# Designing an antibody Fv against the C2 domain of synaptotagmin-like protein 2

The binder in this story covers a mostly basic face of its target. Lysines and arginines line the strands and a neighbouring helix, with one glutamate among them, and beside this charged patch lies a greasier area built around a tryptophan, a phenylalanine and a leucine. The target is the C2 domain of mouse synaptotagmin-like protein 2, and the binder is an antibody Fv made of a VH and a VL chain. Every structure and every outcome below was computed by a structure prediction model, and none has been tested at the bench.

Target sequence: NRGEMKLALQYVPEPSPGKKLPTTGEVHIWVKECLDLPLLRGSHLNSFVKCTILPDTSRKSRQKTRAVGKTTNPVFNHTMVYDGFRPEDLMEACVELTVWDHYKLTNQFLGGLRIGFGTGKSYGTEVDWM

Starting design, VH then VL: VH: EVQLEQSGAELMKPGASVKISCKATGYTVVDNEIEWIKQRPGHSLEWIGEIFSLFGRIYYNEKVKGKVTFTADASSNTAYMQLSSLTSEDSAVYYCARETTALGYWGQGTTLTVSS VL: DIELTQSPATLSVTPGDSVSLSCRASQSVDNYLHWYQQKSHESPRLLIKYTDELESGIPSRFSGSGSGTDFTLSINSVETEDFGVYFCQQDYGSPWTFGGGTKLDIK

A model of the two together, with the target as the first chain:
Amino acid sequence: NRGEMKLALQYVPEPSPGKKLPTTGEVHIWVKECLDLPLLRGSHLNSFVKCTILPDTSRKSRQKTRAVGKTTNPVFNHTMVYDGFRPEDLMEACVELTVWDHYKLTNQFLGGLRIGFGTGKSYGTEVDWM
Amino acid sequence: EVQLEQSGAELMKPGASVKISCKATGYTVVDNEIEWIKQRPGHSLEWIGEIFSLFGRIYYNEKVKGKVTFTADASSNTAYMQLSSLTSEDSAVYYCARETTALGYWGQGTTLTVSS
Amino acid sequence: DIELTQSPATLSVTPGDSVSLSCRASQSVDNYLHWYQQKSHESPRLLIKYTDELESGIPSRFSGSGSGTDFTLSINSVETEDFGVYFCQQDYGSPWTFGGGTKLDIK
């Protein structure tokens, strides 16, 4: 393993008054921090996290944190929100999180993971933290 | 230095298929998101889609589903876009571009001409 | 799809003039709005990312502003090297879309 990411996922049903059934709710992805990220090209990282949800039922593209420099243990404390999800959509959904280093004029992949919302395995494929 | 070098101009017949290449230097194609963009004279730029081989993610703009196939080859560090069943509407300049924060790196473009 | 409408379509100016180019989105794109310059026979070049962040290597006479649905690219004291076509692009919604472009011509 090449580091850790501390995060939390939450489904928030539509915050309407209790007078009608919710139609859609929100998926919240709190990306708190990463620990022990690998150094690829020196002693300085300037890292950020991209988040994508699959399939993209919200028609909302990737969200990104700000870059946090000069550490292999960045603290992002960033919540990404995807709306337009019904509870039944969650069984097919997967959150993809990738971590990148903005090194000089390039961005380099540091690692990533996919997390499903269902019990146990949500997909048949997992991506090790790289 | 990061560079994206695309294959040369193509002159094709209607109904044929063509494969446009995008070779990267300065980073690894399969570890990065690669975007494909079409530019016809007199039309807006059009995002065709993206490939991120490491995560098995391939996304096509709905407008081009069935027309386009993305692949990538780790050993040659090259991404490919194949267009099938060519028509005159496919005549355009095609770009590959790298996305991490925004489209900061673009290939030089590949001109495709489909003549009847 | 999120439509980006750029105005004016063409803008003719004399070097030294200051100009503003408009991009309007059909729905909010938050700050996920980027600007590119394309000179004749060249690939697009990223100028501004996330509404107002100047890309490394781009002259400071370029600036961006706006939010939500209304965005502006400003060029203070246009130089002859600035002539070309300018595109806005959003990556907030899927699919990603570009504006139709504003051509900056010498008067």

Numbering runs sequentially along each chain, so it will not match the usual antibody schemes. Residues marked VH or VL belong to the binder. In the starting model, VH Glu33, Glu35, Glu50 and Glu99 paired with the target's Lys50, Arg62 and Lys64. VH Phe52, Leu54 and Phe55 covered the greasier area around the target's Trp100 and Phe109. The VL chain sat over the target's Arg59, Lys60 and Ser61. Each candidate below was built on the working design, meaning the best one so far.

## VH p.Glu33Tyr, p.Leu54Met, p.Phe55Arg and p.Arg57Lys

All four edits fell in the first two VH loops. Glu33 formed salt bridges with the target's Lys50 and Arg62, and Leu54 packed against Phe109. Phe55 was the broadest contact, spread over the target's Glu96, Thr98, Phe109, Gly112, Leu113 and Arg114. Arg57 paired with Glu96.

Computed binding went down, and the starting design remained the working design. The model gave no reliable placement for the new side chains. One likely contributor is p.Phe55Arg, which swapped a greasy ring for a positive charge beside the target's Arg114, but the four edits were not separated.

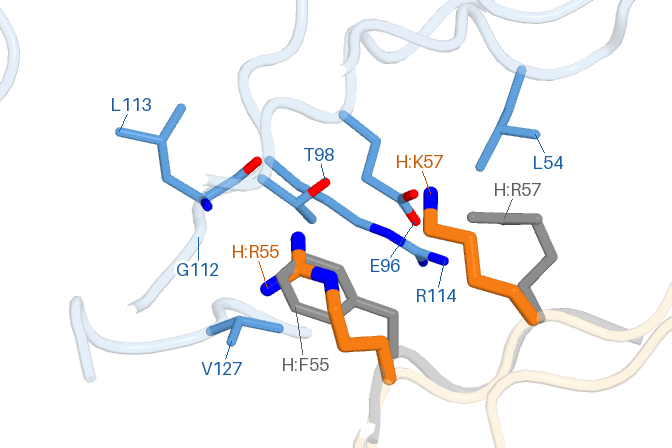
VH p.Phe55Arg and p.Arg57Lys laid onto the earlier design's pose, with the old side chains in gray, the new ones in orange and target residues including Glu96, Phe109's neighbour Gly112 and Arg114 in blue. Dashes in these pictures mark polar contacts in a single prediction; the description keeps to bonds found in a majority of the models.

## VH p.Arg57Phe and p.Tyr105Lys, VL p.Ser56Thr and p.Tyr92Gly

VH Arg57 was bonded to the target's Glu96, though it also sat near the like-charged Arg62. VH Tyr105 hydrogen-bonded to the backbone of the target's Leu105. In VL, Ser56 only grazed that same leucine, while Tyr92 packed against Lys60 and paired backbone to backbone with Ser61.

The modelled interaction got weaker, so none of these edits was kept. The interface could not be placed with confidence. Phenylalanine cannot replace the charge pairing between VH Arg57 and Glu96, which may be part of the answer, though any of the other edits could have contributed.

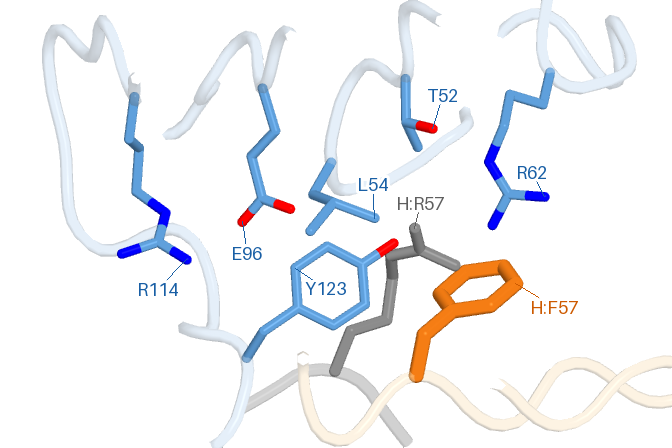
VH p.Arg57Phe near the target's Leu54, Arg62, Glu96 and Arg114.

## VH p.Thr100Asp, VL p.Ser56Asn, p.Tyr92Ile and p.Gly93His

VH Thr100 held the target's Lys50 through its own backbone and packed on Asn107. VL Ser56 touched Leu105 lightly, VL Tyr92 made the Lys60 and Ser61 contacts already described, and VL Gly93 brushed past Arg59, Lys60 and Ser61.

This candidate also fell behind the working design, which stayed unchanged. Again the model settled on no dependable arrangement. Charge offers no simple explanation for p.Thr100Asp, since an acid near Lys50 ought to be welcome. With three VL edits alongside it, the cause remains open.

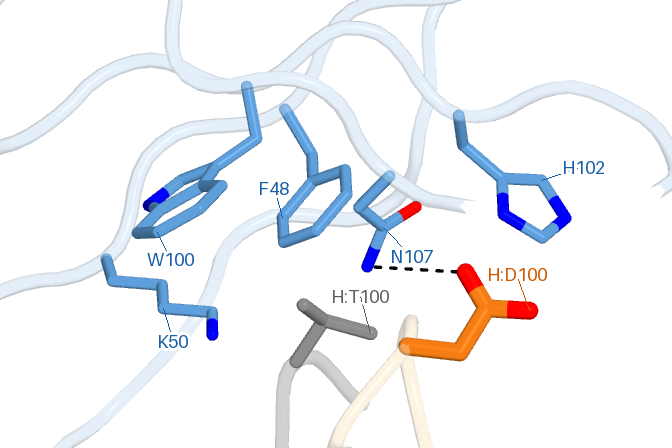
VH p.Thr100Asp near the target's Lys50, Trp100 and Asn107.

## VH p.Glu50Lys, p.Phe55Leu and p.Gly56Asn, VL p.Ser56Pro

VH Glu50 formed a salt bridge with the target's Arg62. VH Phe55 was the broad greasy contact, also bonded to Arg114 through its own backbone, and its neighbour Gly56 skimmed Arg114. VL Ser56 made only its slight contact with Leu105.

Computed binding dropped, and the starting design was retained. The new contacts could not be modelled reliably. The p.Glu50Lys edit probably hurt, because it set a positive charge where a negative one had faced Arg62. The smaller leucine at position 55 may have added to the loss.

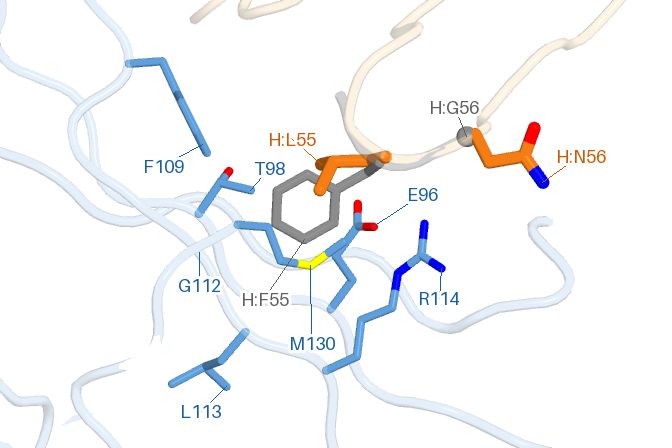
VH p.Phe55Leu and p.Gly56Asn near the target's Glu96, Phe109, Leu113 and Arg114.

## VH p.Leu54Tyr and p.Tyr105Val

VH Leu54 packed on the target's Phe109. VH Tyr105 made its hydrogen bond to the backbone of the target's Leu105.

Here the modelled interaction got stronger, and both edits passed into the working design. Tyr54 still packed on Phe109, and it now reached Gly112 as well, with a hydrogen bond to that residue's backbone. Val105 kept no lasting contact with the target. Elsewhere, VH Asp31 came to rest on Phe109, VH Asn32 on Trp100 and VL Tyr50 on Lys64. Tyrosine's larger, aromatic side chain plausibly explains the wider contact at position 54, though the pair was tested only together.

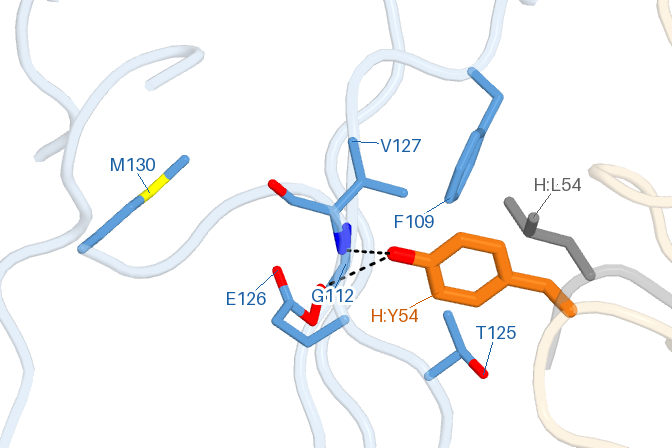
VH p.Leu54Tyr near the target's Phe109, Gly112 and Met130.

## VL p.Gly93Glu

This was a single edit in the third VL loop, where Gly93 did little more than graze the target's Arg59.

Predicted binding was essentially level, so Gly93 stayed. Glu93 did form a salt bridge with Arg59 and packed against it, as opposite charges would suggest. VH Arg98, meanwhile, lost its packing on Asn107. The contacts do not show clearly why a new salt bridge brought no net gain.

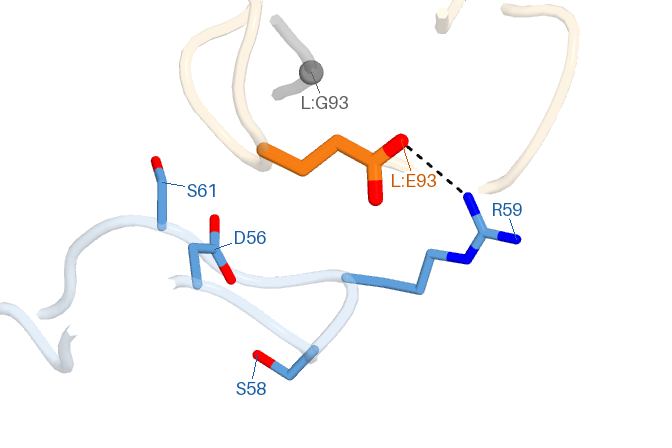
VL p.Gly93Glu near the target's Ser58, Arg59 and Ser61.

## VH p.Asp31Asn

Another single edit, this time in the first VH loop. Asp31 lay against the ring of the target's Phe109.

Computed binding went up, and Asn31 joined the working design. It packed on Phe109 much as the aspartate had, while VH Arg98 again lost its contact with Asn107. The likeliest reason is charge: asparagine is almost the same size as aspartate, but places no negative charge against a greasy ring.

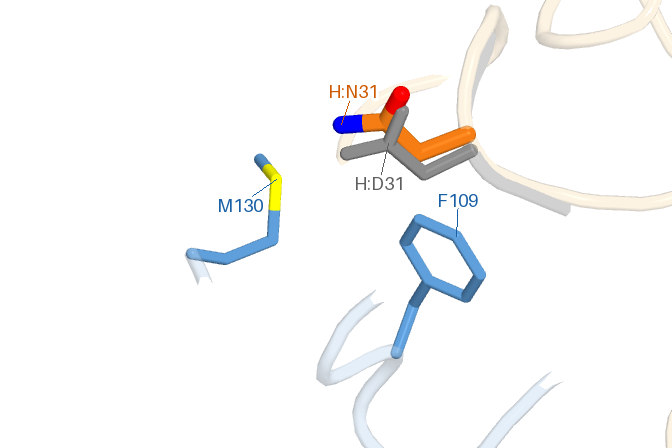
VH p.Asp31Asn near the target's Phe109 and Met130.

## VH p.Thr100Asp, VL p.Thr51Ala, p.Tyr92Gly and p.Trp96Phe

VH Thr100 now packed on the target's Trp100 and Asn107, hydrogen-bonded to Asn107, and held Lys50 through its backbone. VL Thr51 had no lasting contact. VL Tyr92 packed on Lys60 and paired with Ser61, and VL Trp96 lay against Arg62.

The modelled interaction strengthened, and all four edits were carried forward. Asp100 hydrogen-bonded to Asn107, including its backbone. VL Phe96 moved onto Arg59, Gly92 made only light contact, and Ala51 made none that lasted. VH Glu33 and Glu35 gained salt bridges with Arg59, although Glu33 gave up Lys50, and VH Val2 and Asn32 lost their packing. The new pairing of acids with Arg59 may account for the gain, but no single edit can claim it. Two of these edits, p.Thr100Asp and p.Tyr92Gly, had each appeared in a weaker candidate, which shows how little a failed combination says about its parts.

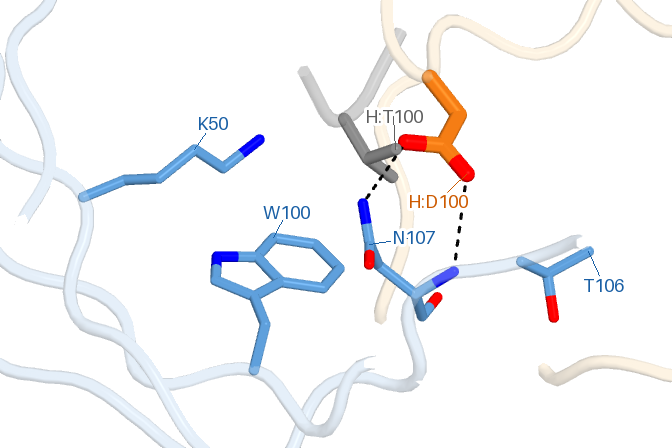
VH p.Thr100Asp near the target's Lys50, Trp100, Thr106 and Asn107.

## VH p.Asn31Leu and p.Tyr54Phe, VL p.Tyr32Lys and p.Asp91Ile

VH Asn31 packed on the target's Phe109. VH Tyr54 covered Phe109, Gly112 and Met130 and hydrogen-bonded to the backbone of Gly112. VL Tyr32 lay across Arg59 and Lys60, while VL Asp91 packed on Arg59 and paired with it backbone to backbone.

Computed binding fell sharply, and the working design stood. The model lost any dependable view of the interface. A prime suspect is p.Tyr32Lys, which brought a positive charge up to the target's Arg59 and Lys60, but the edits were never tried apart.

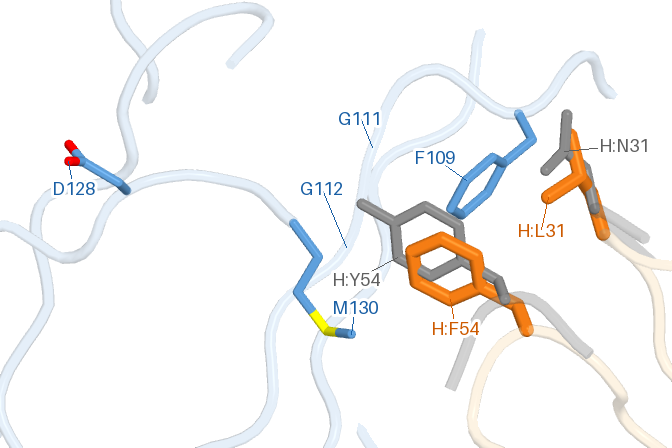
VH p.Tyr54Phe and p.Asn31Leu near the target's Phe109, Gly112 and Met130.

## VH p.Glu33Ile, p.Phe52Tyr, p.Tyr54Ile and p.Thr101Asp

VH Glu33 bridged the target's Arg59 and Arg62 but sat close to the like-charged Glu96. VH Phe52 packed on Thr98 and Phe109. Tyr54 had the contacts described above, and Thr101 had no steady partner.

The modelled interaction got stronger, and the working design took on all four edits. Asp101 formed a salt bridge with Lys64. Ile54 kept Phe109 and Met130 but not Gly112, while Ile33 and Tyr52 touched the target only lightly. VH Gly26 gained a backbone hydrogen bond to Gln108, and VH Phe55 recovered one to Arg114. The new acid facing Lys64 is a reasonable explanation, though not an isolated one.

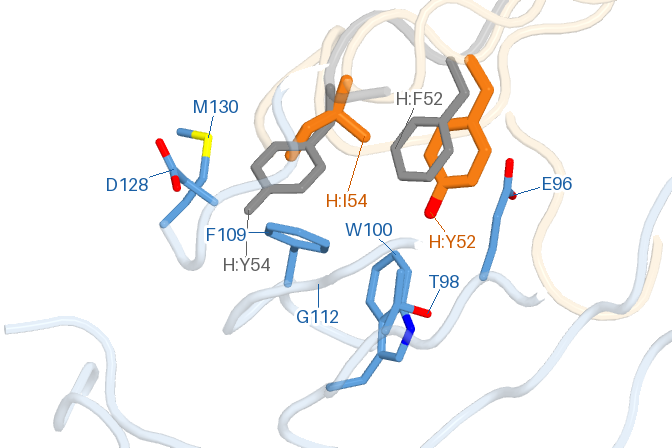
VH p.Tyr54Ile and p.Phe52Tyr near the target's Glu96, Trp100, Phe109 and Met130.

## VH p.Tyr59Phe and VL p.Gly92Ser

VH Tyr59 packed on the target's Thr57. VL Gly92 lightly touched Ser58 and Lys60.

Predicted binding went down, and neither edit was kept. Yet Phe59 still packed on Thr57, and Ser92 even gained a hydrogen bond from its backbone to Ser58. The listed contacts do not explain the loss.

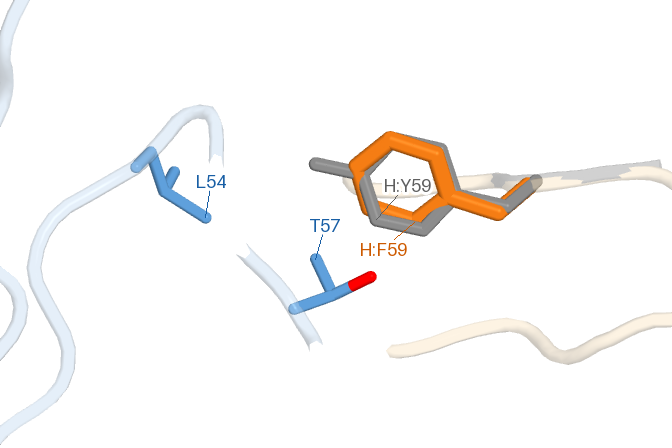
VH p.Tyr59Phe near the target's Leu54 and Thr57.

## VH p.Asn31Tyr, p.Tyr52Ser, p.Ile54Tyr and p.Asp100Ser

VH Asn31 and Ile54 both packed on the target's Phe109, with Ile54 also reaching Met130. Tyr52 lightly touched Glu96, Thr98 and Trp100. Asp100 now formed a salt bridge with Lys50 and a hydrogen bond to Asn107.

The modelled interaction became much weaker, and the working design was left as it was. No trustworthy placement emerged. Serine at position 100 cannot supply the charge that had paired with Lys50, which may have contributed. Tyr54 had served well in an earlier working design, so it is not an obvious culprit by itself.

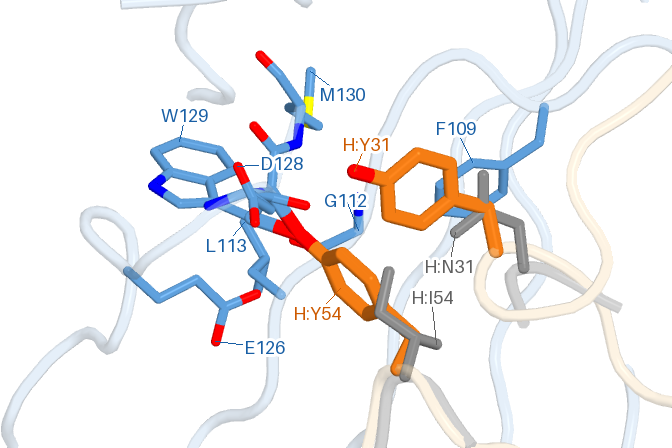
VH p.Ile54Tyr and p.Asn31Tyr near the target's Phe109, Gly112 and Met130.

## VH p.Tyr27Lys and p.Asp101Thr

VH Tyr27 made slight contact with the target's Gln108. VH Asp101 held its salt bridge with Lys64.

Computed binding dropped steeply, and both original residues stayed. The contacts could not be modelled with confidence. Threonine gives up the charge pairing with Lys64, but earlier working designs had carried Thr101, so p.Tyr27Lys may matter too.

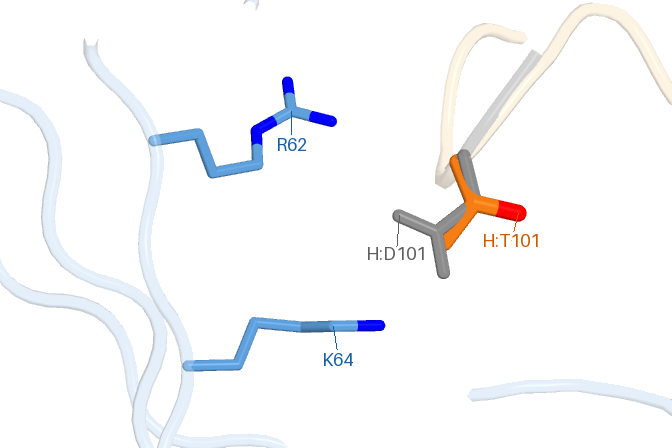
VH p.Asp101Thr laid onto the earlier design's pose, near the target's Arg62 and Lys64.

## VH p.Tyr52Asn, p.Arg98Ala and p.Asp100Thr, VL p.Tyr32Ala

VH Tyr52 made its light contacts with Glu96, Thr98 and Trp100. VH Arg98 hydrogen-bonded to the target's Thr106 and to the backbone of Asn107. VH Asp100 held Lys50 and Asn107, and VL Tyr32 covered Arg59 and Lys60.

The candidate ranked far below the working design, which did not change. The interface again lacked a reliable model. Alanine at VH 98 and VL 32 is too small and plain to replace the contacts lost there, a likely part of the problem, but the shares cannot be divided.

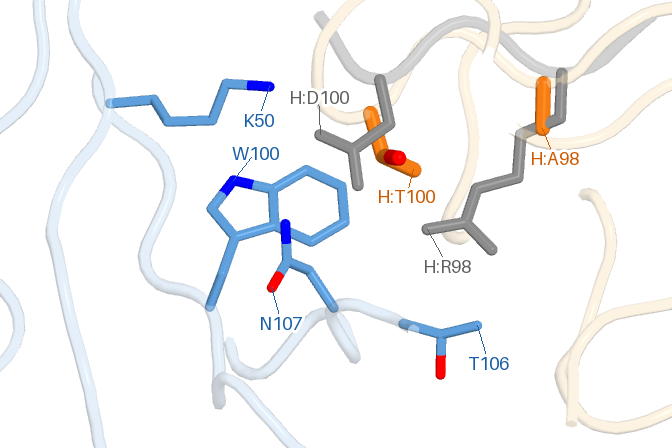
VH p.Asp100Thr and p.Arg98Ala near the target's Lys50, Thr106 and Asn107.

## VH p.Tyr52Ile

This edit tested position 52 alone. Tyr52 only skimmed the target's Glu96, Thr98 and Trp100.

The modelled interaction weakened greatly, and Tyr52 stayed. With a single edit, the loss belongs to this change. Isoleucine lacks an aromatic ring, which both accepted residues here, phenylalanine and tyrosine, possess. Still, such light contacts do not account for so large an effect.

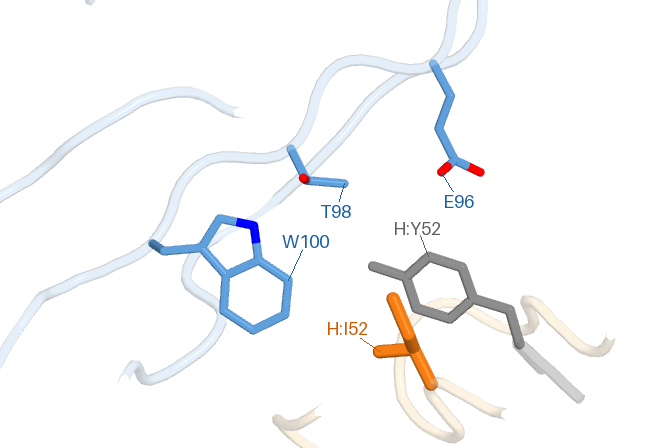
VH p.Tyr52Ile near the target's Glu96, Thr98 and Trp100.

## VH p.Gly26Ala, p.Asn31Ser and p.Tyr59Thr, VL p.Phe96Ile

VH Gly26 bonded to the target's Gln108 through its backbone, and VH Asn31 packed on Phe109. VH Tyr59 packed on Thr57, and VL Phe96 on Ser58 and Arg59.

Predicted binding went down, and no edit was adopted. Ser31 still packed on Phe109, but Thr59 lost its steady contact, Ala26 merely grazed Gln108, and Ile96 kept only Arg59. VH Glu99 also lost its salt bridge with Arg59, although VL Asp91 gained one with Arg62. The smaller threonine probably cost the packing at position 59, one loss among several.

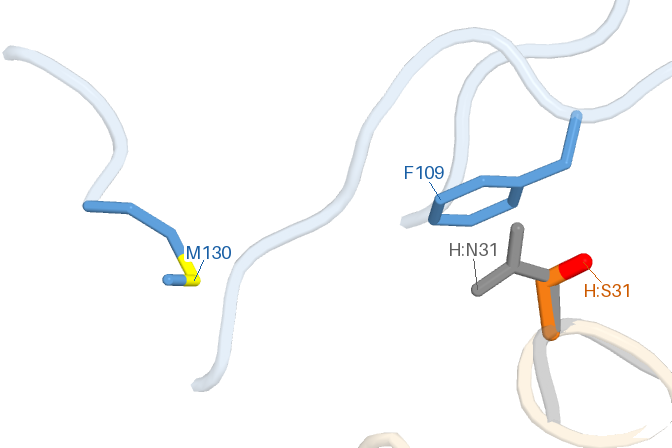
VH p.Asn31Ser near the target's Phe109 and Met130.

## VH p.Asn31Ala

The last edit returned to VH Asn31 and its packing on the target's Phe109.

Computed binding was practically unchanged, so Asn31 was retained. Ala31 packed on Phe109 too, which suggests that asparagine's polar group adds little here.

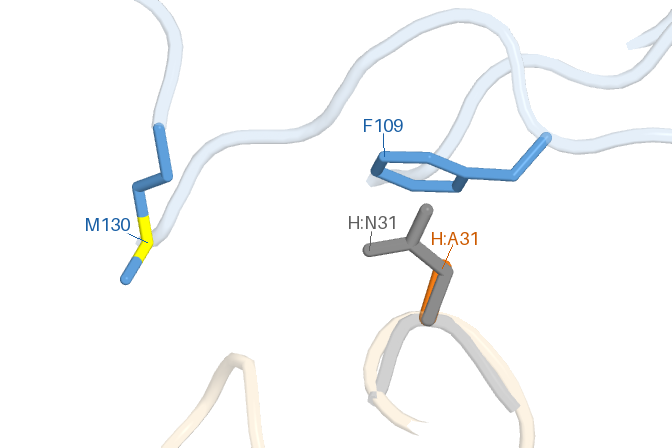
VH p.Asn31Ala near the target's Phe109 and Met130.

## The final design

The best design overall was therefore the one formed by p.Glu33Ile, p.Phe52Tyr, p.Tyr54Ile and p.Thr101Asp on top of the earlier accepted edits. Its predicted binding was far stronger than the starting design's, and its interface was modelled with confidence.

Final design, VH then VL: VH: EVQLEQSGAELMKPGASVKISCKATGYTVVNNIIEWIKQRPGHSLEWIGEIYSIFGRIYYNEKVKGKVTFTADASSNTAYMQLSSLTSEDSAVYYCAREDDALGVWGQGTTLTVSS VL: DIELTQSPATLSVTPGDSVSLSCRASQSVDNYLHWYQQKSHESPRLLIKYADELESGIPSRFSGSGSGTDFTLSINSVETEDFGVYFCQQDGGSPFTFGGGTKLDIK

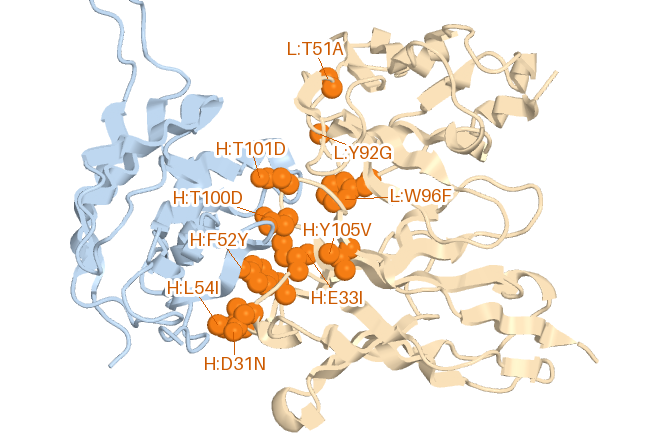
The whole final complex, with the target in pale blue, the binder in pale orange and the side chains that differ from the start as orange spheres.

## What this target wants from a binder

The predictions favor acids opposite the basic patch. In the final model, VH Glu35, Glu50, Glu99, Asp100 and Asp101 together engage the target's Lys50, Arg59, Arg62 and Lys64. Lysine at VH 50 or VL 32 appeared only in weaker candidates, so adding positive charge there looks unwise. More acid is not always better, however: VL Glu93 gained a salt bridge without improving the prediction, and VH 33 worked as isoleucine.

The greasier area favors a different set of side chains. VH 52 gives the clearest lesson: phenylalanine and tyrosine both served in working designs, while isoleucine alone caused a large predicted loss. VH 54 accepted leucine, tyrosine and isoleucine, all able to pack on Phe109. VH 31 favors a small, uncharged residue, with asparagine ahead of aspartate and level with alanine.

Other positions are best left alone, with less certainty because their edits came in groups. They are VH Phe55, which spans the target from Glu96 to Arg114; VH Arg57, which pairs with Glu96; VH Arg98, near Thr106 and Asn107; VH Tyr59, on Thr57; and VL Tyr32 and Phe96, beside Arg59. The predictions favor keeping these anchors and testing changes singly, since a residue from a failed group may still prove useful in another setting.